# Minibinder mutations against ribonuclease P protein component

The target is ribonuclease P protein component: MAEAPHTLKFERLRKRPDFLLAAKAPALSRGAVFIQMRQRTDDDPTVRVGFTATKKIGGAVERNRAKRRLREAARLVLPLHARPSHDYVFIARGGTGTREWARLLDDVKTALISLAADLDRGGTKVSRRSNGALHDAAPSSQPDPTVSG

The starting binder is: MSEEEKELKEYLKGYSNYTRLQILRELAEKVDEDNVEVIKAYIKAQIEYYKKEIKEYEEDDDELDGYRAHLKYQFKEYKELLKILEEREKRLKQ

Computed backbone of the complex, before any changes:
């Protein structure tokens, strides 16, 4: 009987320098969420998860509600998509607090899938630029224009 | 905005900020007389977008420092891309 794979350990990302390091990492927006995904260079397989909210959301009540909704969405979705030795930062944006729950979960899921696919193409592309094309397929069907542009 | 600019913008929307910069660097290095203005217009629009966003979050608290740092990093990278493009454009005209 094969042993089950170990589950990922999750910790809260808490320190300001770690949030600043995520600033350079690949990031995507989908719907009501913006996610940064930083690969760490340490040997610790632990996944670290941080949450922030912009002032554009509103006052403290609205910002706290948005962060709480992202924490719950991440708790449900991230274990299915997270990679070891990565930091994930979820940034609440203007709609996070009011977006219909099933859609918010889908936003998180599609963002995480798209980020993982994006990272994998970059790593694979280092070894295989044989065609030189711009044919890397867009991983998302519905990019959110409010963040990117 | 030209049809080519709209197509470039739509194509890049599917990628992360990191991959967009990689693609644009490759495009800037392969620029020709037919596409240079489209690529330059896109890069300049991104520079203006990030400049505006940085100003918008100028007084955010320490919790948002990572997001502001992200915006500043993007701004810096697009400015560097513009320099690469303009140097390449100059060589095209010789």
């Amino acid at each position: 009987m094969a042993e089950a794979p170990h589950t990922l350990k999750f910790e809260r990302l808490r320190k300001r320098p770690d949030f600043l390091l995520a600033a350079k990492a690949p990031a995507l927006s989908r719907g009501a969420v913006f996610i940064q995904m930083r690969q760490r260079t340490d040997d610790d397989p632990t996944v670290r998860v941080g949450f922030t909210a912009t002032k554009k959301i509103g006052g403290a009540v609205e910002r706290n509600r948005a962060k709480r909704r992202l924490r719950e969405a991440a708790r449900l979705v991230l274990p299915l998509h997270a990679r070891p030795s990565h930091d994930y930062v979820f940034i609440a944006r203007g709609g996070t607090g009011t977006r219909e729950w099933a859609r918010l979960l889908d936003d998180v899921k599609t963002a995480l899938i798209s980020l993982a696919a994006d990272l994998d193409r970059g790593g694979t592309k280092v070894s295989r630029r044989s065609n030189g094309a711009l044919h890397d397929a867009a991983p998302s069907s519905q990019p959110d224009p409010t963040v990117s542009g | 905005m030209s049809e080519e600019e709209k197509e470039l913008k739509e194509y890049l929307k599917g990628y992360s900020n990191y991959t967009r910069l990689q693609i644009l660097r490759e495009l800037a290095e392969k620029v020709d007389e037919d596409n240079v203005e489209v690529i330059k217009a896109y890069i300049k629009a991104q520079i203006e977008y990030y400049k505006k966003e940085i100003k918008e979050y100028e007084e955010d608290d320490d919790e948002l420092d990572g997001y502001r740092a992200h915006l500043k990093y993007q701004f810096k990278e697009y400015k560097e891309l513009l320099k690469i493009l303009e140097e390449r454009e100059k060589r095209l005209k010789q």

All structures are modelled, and each mutation's effect on binding is judged by computation rather than experiment.

## Step 1: K30R

Lys30, in the binder's helix 2, has no steady contact with the target. With arginine there, the design ranks about the same. Arg30 keeps the positive charge and also finds no lasting partner, so the starting design remains the template.

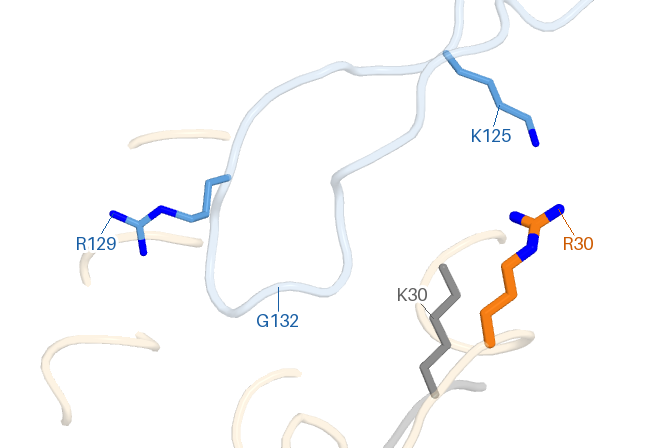
K30R near target Lys125, Arg129 and Gly132, with the old side chain gray, the new one orange and target residues blue. Only one of the repeated predictions is pictured each time, with dashes for its possible hydrogen bonds; the discussion ignores those that don't recur across predictions.

## Step 2: G14L and Y73I

Binder Gly14, in helix 1, grazes target Ser140 and Pro143, while Tyr73, in helix 4, rests against target Lys24. The calculation strongly disfavors the pair, and the template stays. No reliable bound arrangement emerges. Leucine may crowd the end of helix 1, or isoleucine may miss a lysine that the longer ring reaches; either could be responsible.

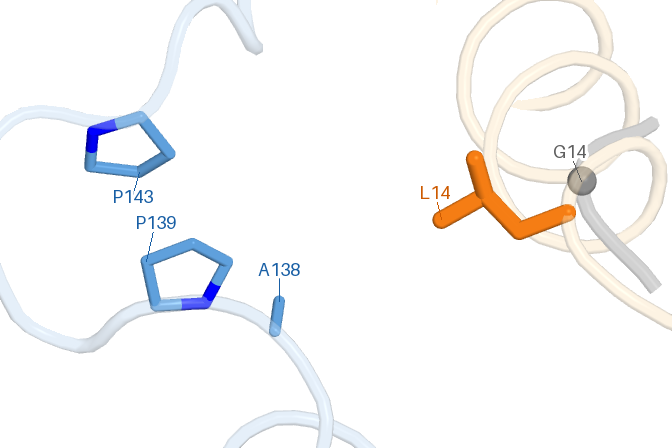
G14L with target Ala138, Pro139 and Pro143.

## Step 3: N17G

Asn17, at the start of binder helix 2, packs against target Ala27 and hydrogen-bonds to its backbone, partly through its own main chain. The glycine variant ranks worse and is dropped. The model cannot place it confidently on the target. Glycine offers no side chain and adds flexibility, which probably loosens this attachment to the target strand.

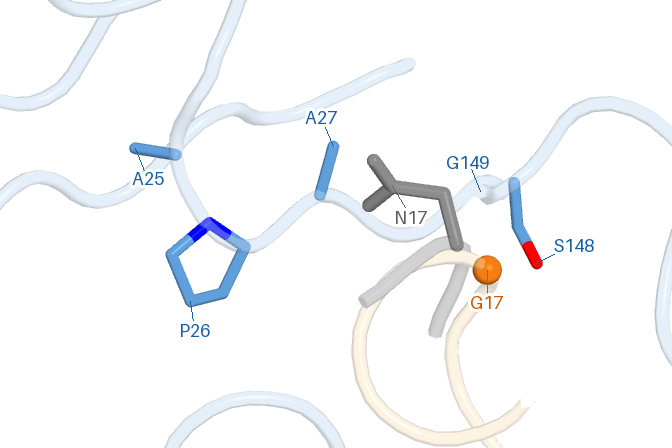
N17G with target Ala25, Pro26 and Ala27.

## Step 4: L27A

Leu27, in binder helix 2, makes no consistent target contact. Trimming it to alanine leaves the ranking essentially level, and the template keeps leucine. The binder shifts, but Ala27 likewise engages nothing, suggesting that bulk here matters little in this design.

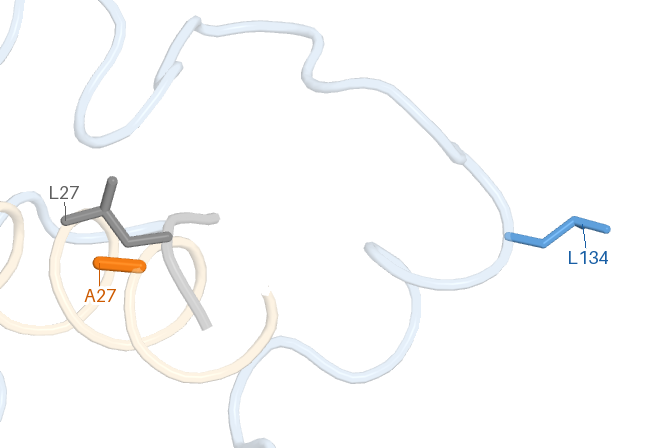
L27A near target Leu134.

## Step 5: D65E

Asp65, in binder helix 4, lies against target Arg16 and forms a salt bridge with it. The calculation has no real preference for glutamate, so the template is unchanged. Glu65 keeps the bridge and reaches target Leu20. Either acid seems to serve, perhaps because arginine is flexible enough to meet both.

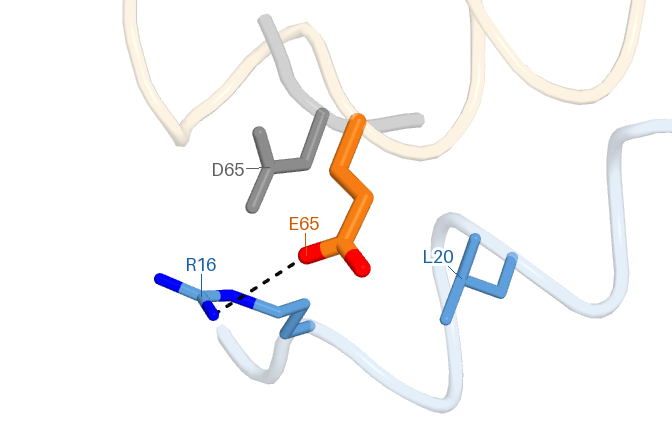
D65E with target Arg16 and Leu20.

## Step 6: Y18Q and H70Y

Tyr18, in binder helix 2, sits against target Pro26. His70, in helix 4, contacts target Ala23 and Phe34 and hydrogen-bonds to the Ala23 backbone. The double mutant ranks better and becomes the template.

Gln18 still touches Pro26, while Tyr70 keeps the packing without the hydrogen bond. A larger ring may suit the nonpolar Ala23 and Phe34 surface, although neither mutation is tested alone.

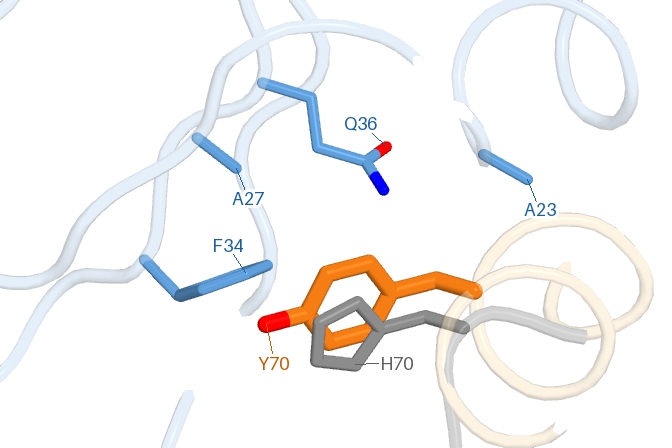
H70Y with target Ala23, Ala27, Phe34 and Gln36.

## Step 7: E63A and Y67H

Glu63, in the binder loop before helix 4, forms a salt bridge with target Lys67. Binder Tyr67, within that helix, packs against target Phe34, Thr54 and Ile91. This combination is disfavored by the calculation and set aside.

Ala63 loses the bridge, while His67 keeps the same neighbors with a smaller, more polar ring. Binder Tyr57 also leaves target Lys56, and binder Leu64 leaves Thr54. Lost charge pairing, poorer hydrophobic cover or both could explain the result.

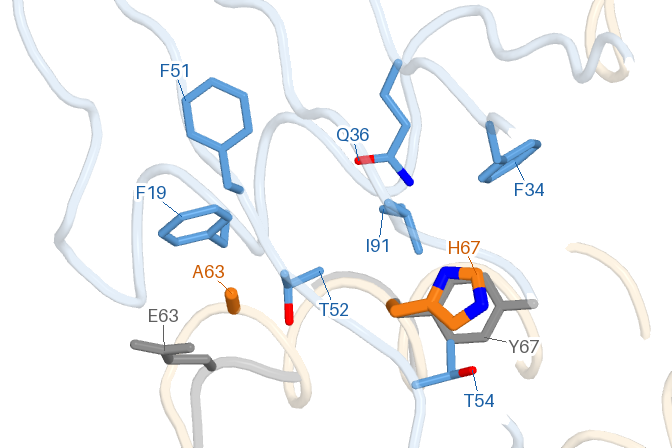
Y67H and E63A with target residues including Phe34, Thr52, Thr54 and Ile91.

## Step 8: E7R and D62E

Glu7, in binder helix 1, has no stable target partner, and Asp62, in the loop, only brushes target Arg16. The calculation favors the pair, and both mutations enter the template.

Neither new side chain holds a steady contact, but the binder repositions. Its Asp60 now packs against and hydrogen-bonds to target Thr54, and its Glu63 bonds to the backbone of target Ala53. Meanwhile, binder Glu53 loses its salt bridge to Lys56, and binder Tyr67 leaves Thr54. The benefit may come indirectly from a better-seated loop and cannot be assigned to either mutation.

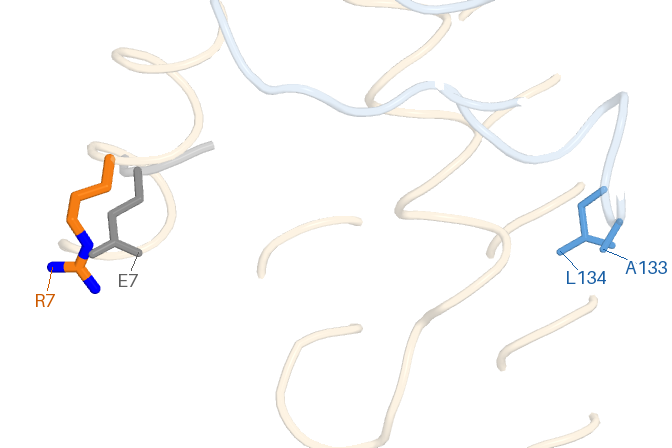
E7R near target Ala133 and Leu134.

## Step 9: N17S

Binder Asn17 still packs against target Ala27 and bonds to its backbone. Serine ranks better, and the template takes it on.

Ser17 preserves these interactions, and the binder shifts so that its Tyr70 also reaches Ala27. Given the glycine result, the site appears to prefer a compact side chain that can still hydrogen-bond.

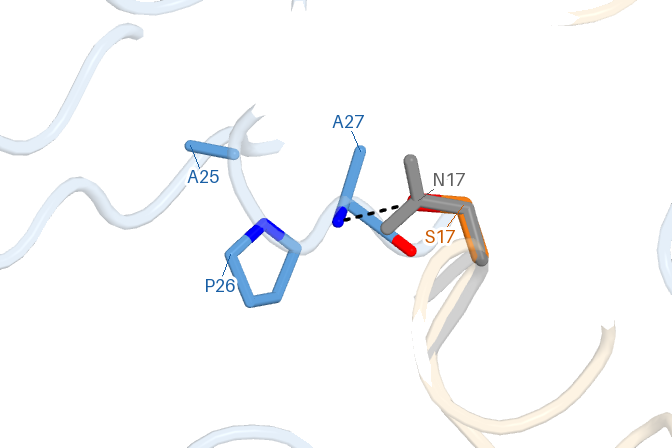
N17S with target Ala25, Pro26 and Ala27, the old binder superimposed on the new pose.

## Step 10: L8F and E62V

In the template, helix 1 residue Leu8 packs against target Leu134, and loop residue Glu62 skims target Arg16. Together the mutations rank worse and are not kept.

Phe8 retains Leu134, and Val62 packs against Arg16. The shifted binder gains contacts, including the Glu53 bridge to target Lys56, but loses the hydrogen bonds from Glu59 to target Lys55 and from Asp60 to target Thr54. Those losses may outweigh the gains.

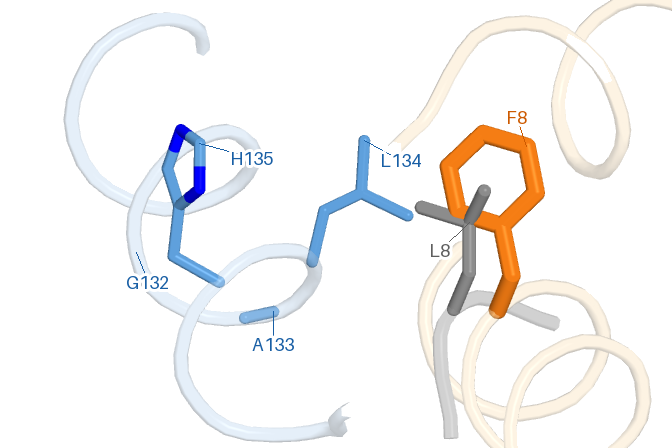
L8F with target Gly132, Ala133, Leu134 and His135.

## Step 11: E62G and E63M

Binder Glu62 lies at the fringe of target Arg16. Its loop neighbor Glu63 packs against target Thr52, bonds to the Ala53 backbone and pairs with target Lys67. The variant ranks far worse, leaving the template in place.

Gly62 still only grazes Arg16, while Met63 turns to target Arg16 and Phe19. Binder Asp60 leaves Thr54, and new contacts with target Val126 and Ser127 do not compensate. Methionine cannot replace glutamate's polar interactions, a plausible cause, though glycine may also loosen the loop.

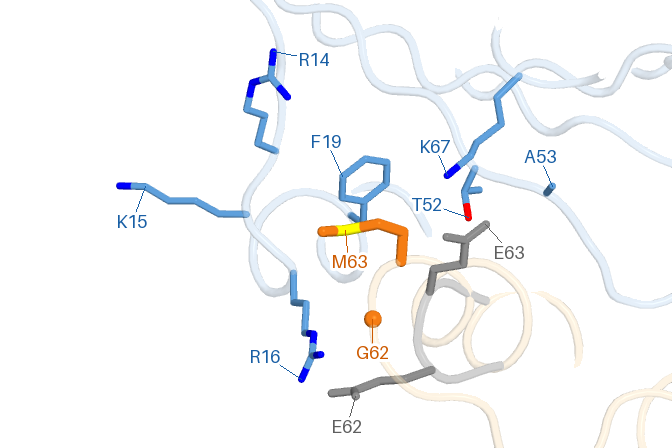
E63M and E62G with target residues including Arg16, Phe19, Thr52, Ala53 and Lys67.

## Step 12: S16I and K44R

Ser16, in the binder loop before helix 2, touches target Pro26 and hydrogen-bonds to Asp118 through both side chain and backbone. Binder Lys44, in helix 3, has no regular target contact. This pair is heavily disfavored and discarded.

The model finds no dependable placement. Isoleucine is the likelier cause, since it replaces a hydroxyl with branched hydrocarbon beside an acid, but it is not tested separately.

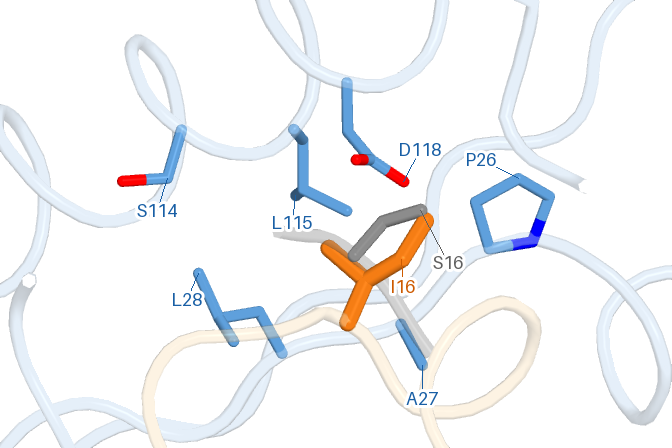
S16I with target residues including Pro26, Leu115 and Asp118.

## Step 13: Y57H and E62L

Tyr57, in binder helix 3, packs against target Thr54 and Lys56, while Glu62 makes only glancing contact with target Arg16. The design ranks worse with these mutations, so the template stands.

His57 barely reaches Thr54 and Lys55, and Leu62 has no steady partner. Despite gains elsewhere, binder Glu59 loses its bond to Lys55 and Asp60 leaves Thr54. The smaller ring, the lost charge or both may unseat the loop.

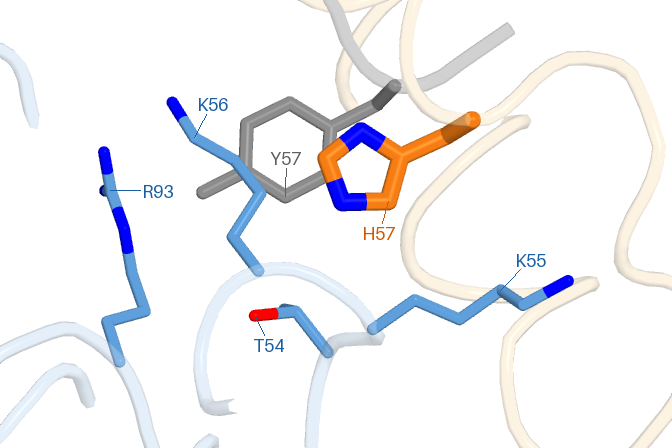
Y57H with target Thr54, Lys55, Lys56 and Arg93.

## Step 14: L8S and D60M

Binder Leu8 contacts target Leu134. Loop residue Asp60 packs against target Thr54 and Lys55, hydrogen-bonding to the former and to the latter's backbone. The ranking is much worse, and neither mutation is retained.

Ser8 loses its contact, and Met60 keeps only the packing against Lys55. Binder Glu59 and Glu63 also lose their bonds to Lys55 and Ala53. Asp60 probably helps organize this loop, though the missing leucine may contribute.

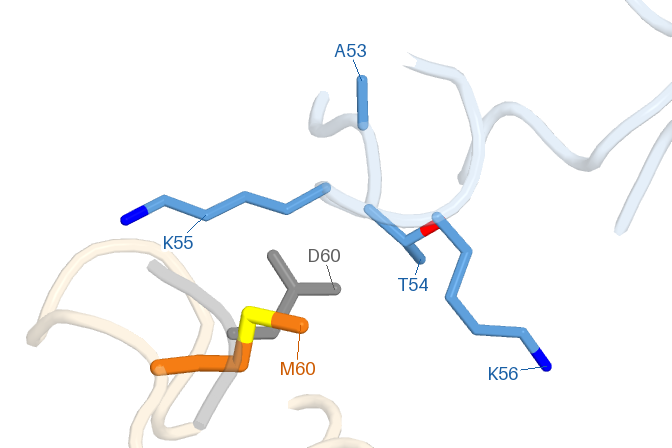
D60M with target Ala53, Thr54, Lys55 and Lys56.

## Step 15: L24F and A69P

Leu24, in binder helix 2, has no persistent target contact, and Ala69, in helix 4, lightly touches target Leu20 and Ala23. The calculation strongly disfavors the variant, and the template is kept.

Phe24 finds no partner, while Pro69 packs against Leu20. The binder shifts, gaining contacts around helix 4 but losing Tyr15 against target Arg121, Glu56 against Lys56 and Glu59's bond to Lys55. Proline may distort the helix, or phenylalanine may disturb the binder's own packing.

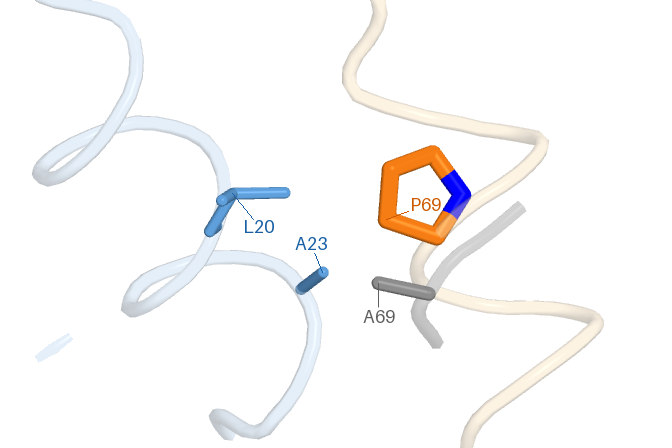
A69P with target Leu20 and Ala23.

## The resulting design

The best design comes from step 9, carries E7R, N17S, Y18Q, D62E and H70Y, and ranks far better than the start, with a confidently predicted interface.

Its sequence is: MSEEEKRLKEYLKGYSSQTRLQILRELAEKVDEDNVEVIKAYIKAQIEYYKKEIKEYEEDDEELDGYRAYLKYQFKEYKELLKILEEREKRLKQ

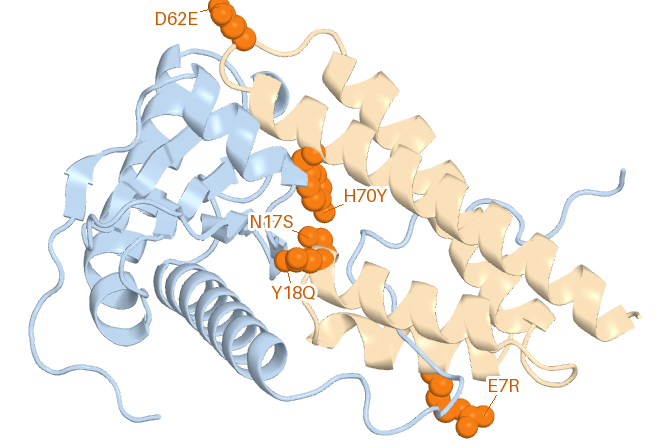
The final complex, with the target pale blue, the binder pale orange and side chains that differ from the start as orange spheres.

## What the predictions favor

The predictions favor small hydrogen-bonding residues at binder positions 16 and 17, facing target Asp118 and Ala27, with Thr19 also bonding to Asp118. Serine at 17 has the clearest support, because it is tested alone.

Evidence elsewhere comes mostly from paired mutations. It points to tyrosines at binder positions 67 and 70 over the nonpolar patch around target Phe34, and at 57 against Thr54 and Lys56. The basic, polar surface nearby appears to want acids: binder Asp60 for Thr54 and Lys55, Glu63 for Ala53 and Lys67, and either acid at 65 for Arg16.

Avoid glycine at binder position 17, and be wary of hydrophobic residues at 16, 60, 62 and 63 or proline within helix 4. Extra contacts elsewhere do not rescue predicted binding in variants that lose the loop's hydrogen bonds to target Ala53 through Lys55.